Researcher: The target is a DUF5615 domain-containing protein from Pseudomonadota: MKPALLVNENFPVPSLRRLRDAGLTVESVQEIMPGASDTAVMAHARQHRLWVVTFDRDYGELVFARGEPAPPAIVYLRQEAYPPARPAELILALLDEPERIAGKFVTVTQRSVRVRDLPAQQKSP

The starting design is a 65-residue minibinder: QKKRKKSKKELLAELYDYLVFLKSFKLLIKMFFANGKGGDYEVEFPKKYMKEIKKEAKEEVKKLQ

Predicted complex (target, then binder):
Amino acid sequence: MKPALLVNENFPVPSLRRLRDAGLTVESVQEIMPGASDTAVMAHARQHRLWVVTFDRDYGELVFARGEPAPPAIVYLRQEAYPPARPAELILALLDEPERIAGKFVTVTQRSVRVRDLPAQQKSP
Amino acid sequence: QKKRKKSKKELLAELYDYLVFLKSFKLLIKMFFANGKGGDYEVEFPKKYMKEIKKEAKEEVKKLQ
Repeated sequence: MKPALLVNENFPVPSLRRLRDAGLTVESVQEIMPGASDTAVMAHARQHRLWVVTFDRDYGELVFARGEPAPPAIVYLRQEAYPPARPAELILALLDEPERIAGKFVTVTQRSVRVRDLPAQQKSP
Repeated sequence: QKKRKKSKKELLAELYDYLVFLKSFKLLIKMFFANGKGGDYEVEFPKKYMKEIKKEAKEEVKKLQ
């Protein structure tokens, strides 16, 4: 099952187009909630079960250090610059096995992939 | 310096860069999926394979000329 994505505000248009052309459901912060805080972006992603794709290091701090409830997955693309279509290539490669990404905070650098389990949401009946 | 138009040489260099990226990242992802354990972990692409990947990419670009 292919996940639905929420890409952050500065996600390159060529990559957004490439992901949508590949048949993925992709929402864009730039299109639907420009200027929204990271907290608001995460809340929207949780409610709509969207995987967050971001270049912003602050998402890790929010979920691990500050304990904000996490969306179903976060993919953090960490590199100084990407050719405009490169983010889409990275995402498509990771989605070959989406079960390995679900529930995770994934950091992609030029030469590494790091995975951390997203914090479990505590919910008392 | 025209940022809108790209020479053939620039296009071939971009293709080379793309092939190096694609080959190295495909390998990195395969290594990552092979180590799919729970918990926190990291897989790093070994630098020694980069030389071999660059050689392959260069030869593939040469075949397209």

How does it sit?

Modeller: Every structure and binding effect here comes from computation, not measurement. The binder's first helix lays F21, F25, I29, F32 and F33 against the target's helical face, around L90, A93, L94 and I101. Binder Y41, V43 and F45 pair through their backbones with target V115, V113 and R111, extending the target's sheet.

Researcher: Which direction does predicted affinity move with the binder swap F45→R?

Modeller: Nowhere; it stays put. This loop residue keeps its backbone bond and packing with target R111, and adds a hydrogen bond to the target's Q110 backbone. The ring seems dispensable, but the starting design remains the current lead.

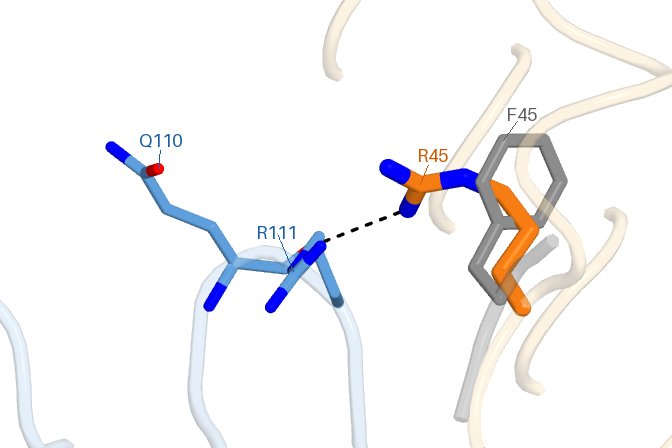
F45→R beside target Q110 and R111, with the old side chain gray, the new one orange and target residues blue. In every panel, a dashed line is a polar contact in that particular model; only those that persist from model to model count as bonds in the text.

Researcher: Do Y18→H and L28→Q together reduce affinity?

Modeller: Yes, predicted affinity decreases. In the first helix, Y18 hydrogen-bonds to target E89, which the shorter histidine hardly reaches. Polar Q28 keeps leucine's contact with target S112 and V113 but loses R111. Either loss could be responsible.

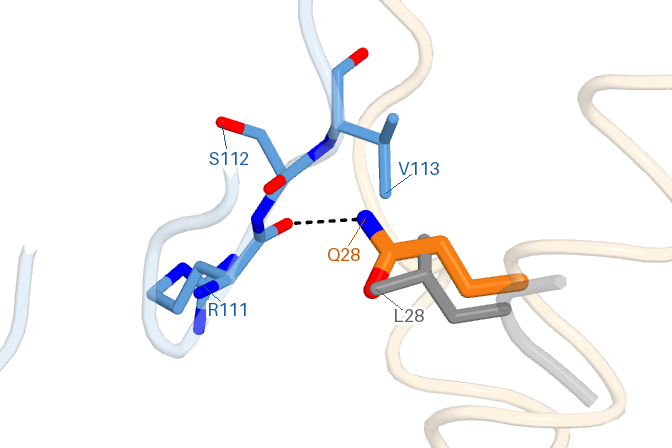
L28→Q with target R111, S112 and V113.

Researcher: Does D40→I leave binding intact?

Modeller: Yes, essentially untouched in the prediction. Isoleucine in this loop still rests on target R116, but gives up the salt bridge to it and a hydrogen bond to the target's D117 backbone. Those polar links apparently add little.

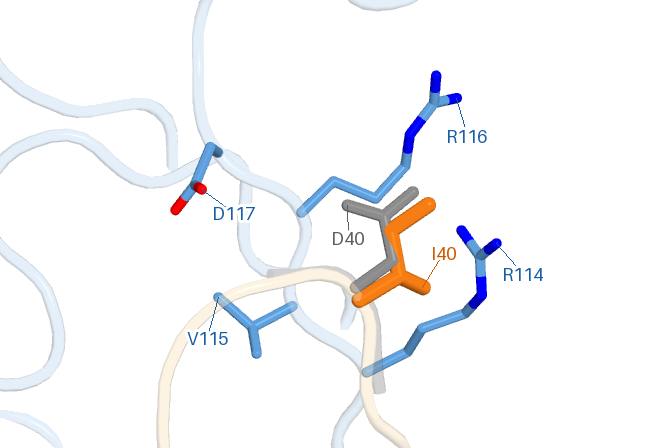
D40→I with target R114 through D117.

Researcher: What would you expect F25→L to do to binding strength?

Modeller: Probably strengthen it. Both side chains touch target L90 and A93, and leucine trades target V108 for E89. A smaller hydrophobic group may settle more easily between the helices. This mutant becomes the current lead.

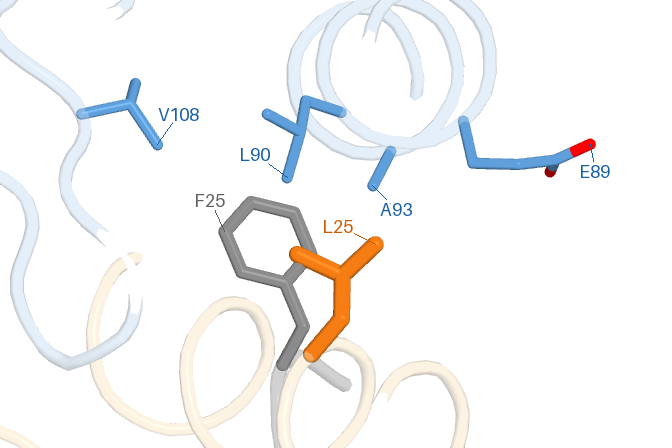
F25→L with target E89, L90, A93 and V108.

Researcher: Relative to the current lead, would Y41→G with F45→V raise or lower binding?

Modeller: Neither; it would likely be unchanged. Glycine loses tyrosine's hydrogen bond to target R100 and its packing on V115, and valine no longer packs on target R111. Both keep their backbone bonds, which may be what counts along this strand.

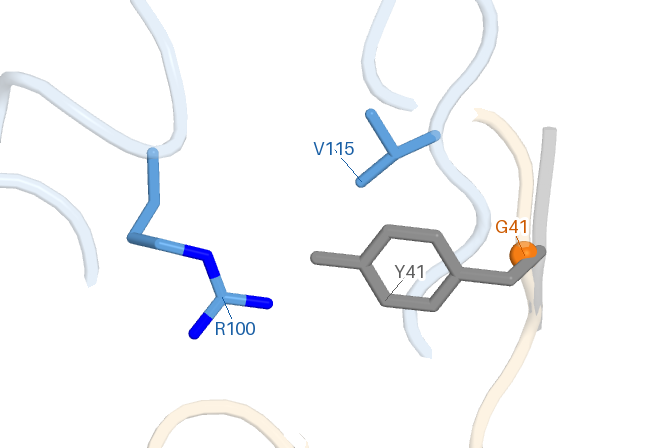
Y41→G with target R100 and V115.

Researcher: Describe the change in predicted affinity from Y41→Q.

Modeller: It holds steady. Glutamine also drops the side-chain contacts with target R100 and V115 while preserving the backbone pairing. As a lone swap, it is cleaner evidence that the tyrosine is optional.

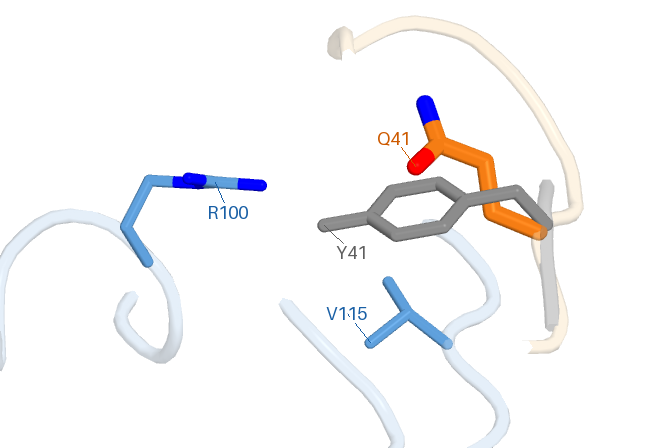
Y41→Q with target R100 and V115.

Researcher: Which way does affinity move with D17→Y, N35→Y and V43→Y?

Modeller: Sharply downward, by prediction. In the current lead, helix residue D17 forms a salt bridge with target R86, and loop residue N35 has a backbone hydrogen bond with target R100. Neither replacement holds a steady contact, while Y43 still pairs with target V113. The lost links or the added bulk could explain the drop.

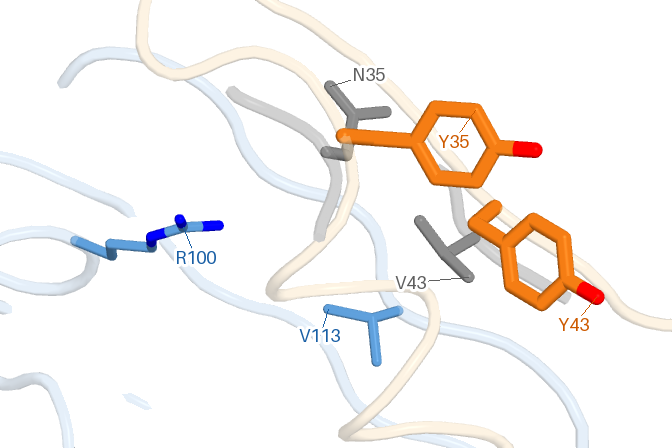
V43→Y and N35→Y with target R100 and V113.

Researcher: Do L28→H, F33→G and F45→L reduce affinity?

Modeller: Yes, predicted affinity falls steeply, and no reliable bound arrangement emerges, so I can only describe what is replaced. L28 lies against target R111 through V113, F33 covers target L94, D96, E97 and R100, and F45 meets target R111. Position 45 has tolerated other residues, so I suspect the helix swaps, which remove hydrophobic surface and introduce a helix-weakening glycine.

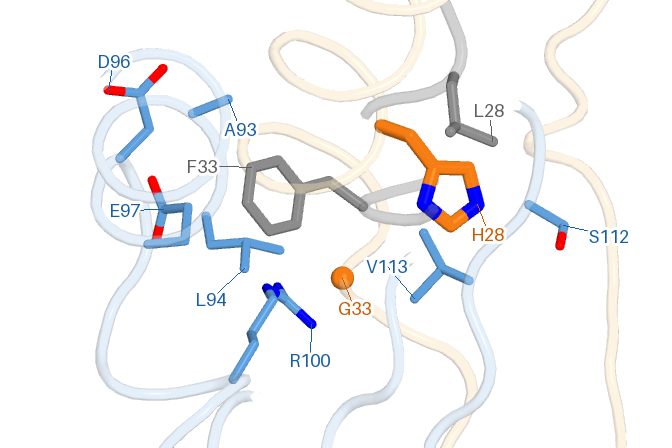
F33→G and L28→H with target A93, L94, D96, E97, R100, S112 and V113.

Researcher: Do D17→T and Y41→E leave binding intact?

Modeller: No, they are predicted to impair it. E41 keeps its backbone pairing and gains a salt bridge to target R100, but short, neutral T17 loses the bridge to target R86. Given the earlier tolerance at 41, losing D17 is the likelier cause, though it is not isolated.

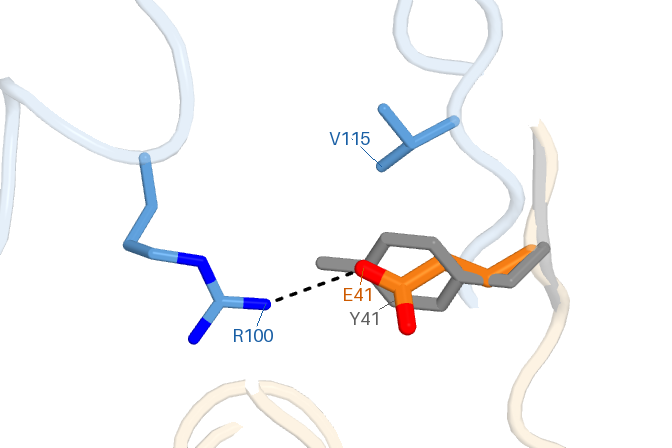
Y41→E with target R100 and V115.

Researcher: What should F33→L with E44→I do to binding?

Modeller: Probably nothing. L33 keeps target E97 and R100 but lets go of L94 and D96. Binder F32 now reaches target L94, perhaps compensating. On the strand, I44 touches target S112 just as glutamate does.

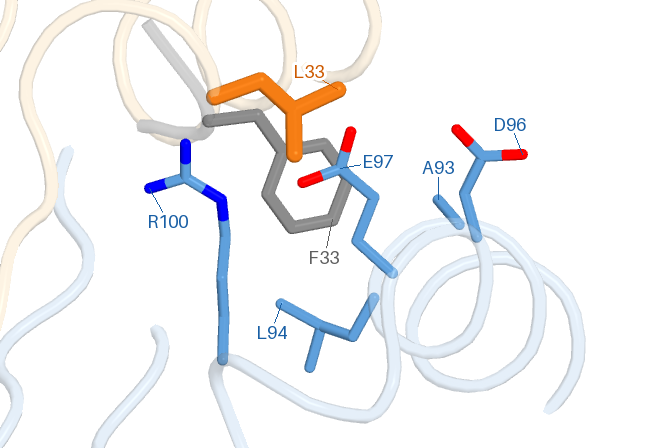
F33→L with target A93, L94, D96, E97 and R100.

Researcher: Would L25→F with F45→L raise or lower binding?

Modeller: Most likely neither. F25 keeps target L90 and A93 but loses E89, and L45 keeps the backbone bonds to target R111 without the packing. Restoring phenylalanine at 25 might be expected to hurt, so either the second swap offsets it or leucine's advantage is not robust. The current lead keeps L25.

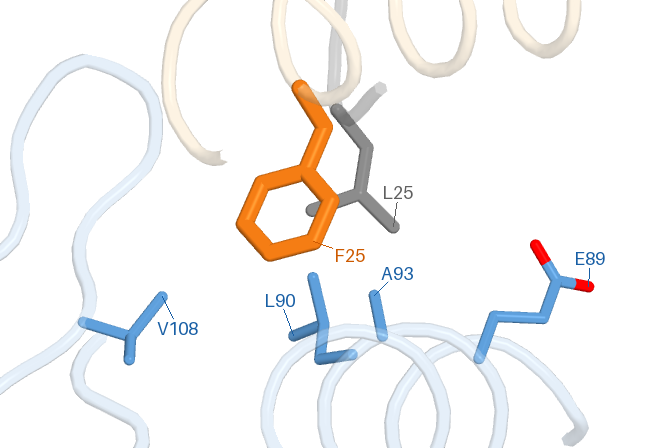
L25→F with target E89, L90, A93 and V108.

Researcher: How does predicted affinity change with G36→V and K47→E?

Modeller: It rises. K47, in the binder's second helix, puts a positive charge beside target R111, and glutamate turns that repulsion into a salt bridge. Loop position 36 only grazes target R100 before and after, so the charge reversal is the more plausible explanation, though untested alone. Both swaps enter the current lead.

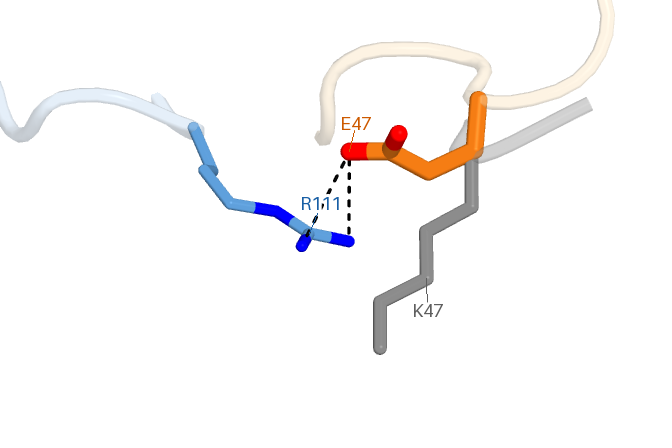
K47→E with target R111.

Researcher: Which direction does affinity take with I29→M, F45→V and A57→M?

Modeller: Upward, as modelled. Flexible M29 covers the same hydrophobic patch as isoleucine, target A93 and L94. V45 adds another backbone hydrogen bond with target R111, and neighbouring binder E44 gains a salt bridge to that arginine. Position 57, in the second helix, has no lasting target contact either way. No single swap can claim the gain, and all three carry forward.

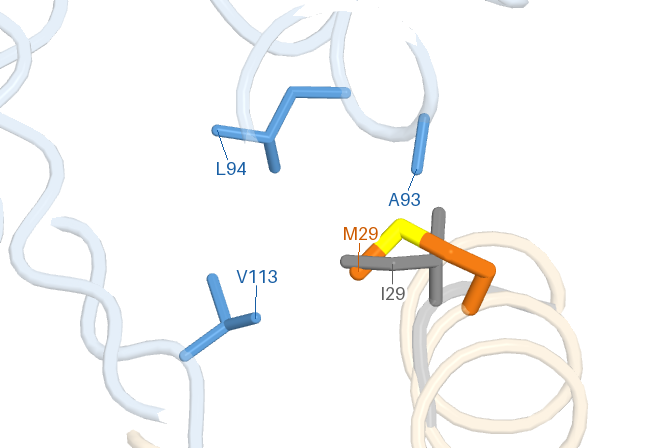
I29→M with target A93, L94 and V113.

Researcher: Do F33→Y, E42→D and M50→N reduce affinity?

Modeller: Yes, the prediction is a decrease. Y33 hydrogen-bonds to the backbone of target A93 and L94 but stops packing on L94. D42 still touches target R114 and gains a salt bridge to R116, while binder D40 loses its bridge to R114. In the second helix, N50 largely abandons methionine's packing on target R111. The new polar bonds may not repay what is lost.

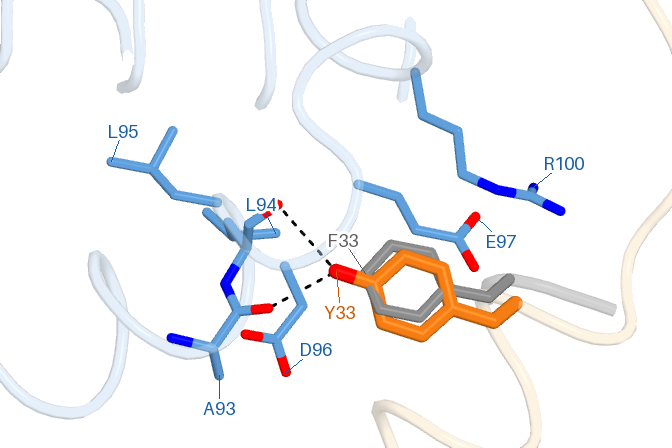
F33→Y with target A93 through E97 and R100.

Researcher: Do V36→L, Y41→F and E42→Y leave binding intact?

Modeller: Yes, it is predicted to be essentially the same. L36 drifts clear of target R100. F41 lacks the hydroxyl that bonds to that arginine, but keeps its pairing and packing with target V115. Y42 lies on target S112 as well as R114. These positions seem permissive.

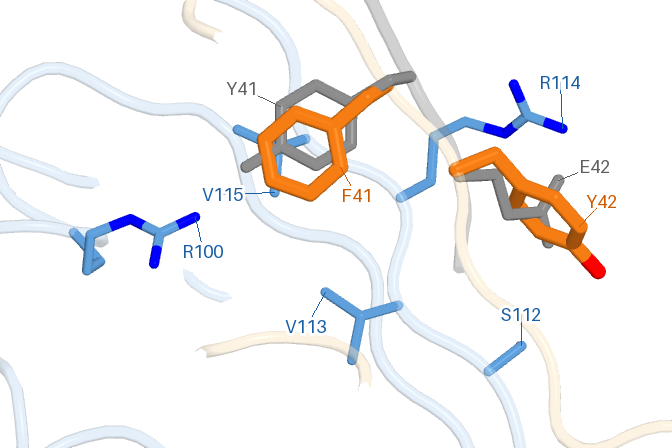
Y41→F and E42→Y with target R100 and S112 through V115.

Researcher: What would you expect from F21→L with E42→Q?

Modeller: Probably much weaker binding. F21 spans target R86, E89, L90 and Q110, whereas leucine reaches only Q110, and the bridge from binder D17 to target R86 disappears too. Q42 keeps target R114 and adds S112, much as tyrosine does, so I suspect the missing ring.

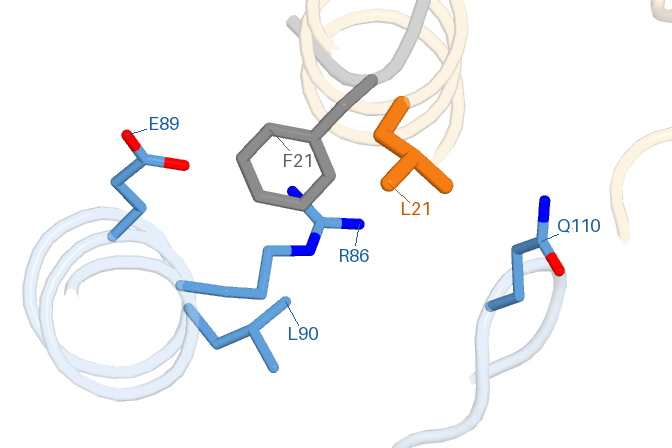
F21→L with target R86, E89, L90 and Q110.

Researcher: Which design comes out best?

Modeller: The one carrying F25→L, I29→M, G36→V, F45→V, K47→E and A57→M. It has a confidently modelled interface and is predicted to bind far better than the start: QKKRKKSKKELLAELYDYLVFLKSLKLLMKMFFANVKGGDYEVEVPEKYMKEIKKEMKEEVKKLQ

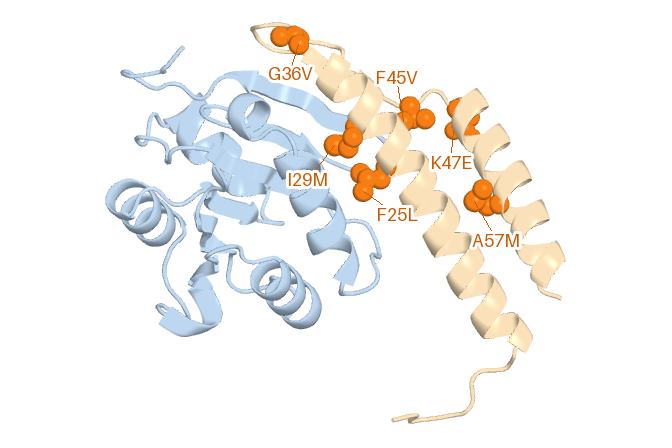
The final complex, with the target pale blue, the binder pale orange and side chains that differ from the start as orange spheres.

Researcher: So what does this target want from a binder?

Modeller: The predictions favor a hydrophobic helix face beside a paired strand. On the binder's helix, that means an aromatic ring at 21, leucine at 25 and 28, methionine or isoleucine at 29, phenylalanine at 32, and phenylalanine or leucine at 33. Binder positions 41, 43 and 45 supply the backbone pairing, and the side chains at 40, 41 and 45 have considerable freedom.

They also favor acids at binder 17, facing target R86, and 47, facing target R111, with methionine at 50 against that same arginine. Extra salt bridges elsewhere are no guarantee of improvement. The changes to avoid are losing the acid at 17, shrinking 21, making 28 or 50 polar, putting glycine or tyrosine at 33, and placing a positive charge at 47, though each of those warnings rests on mutants with several swaps.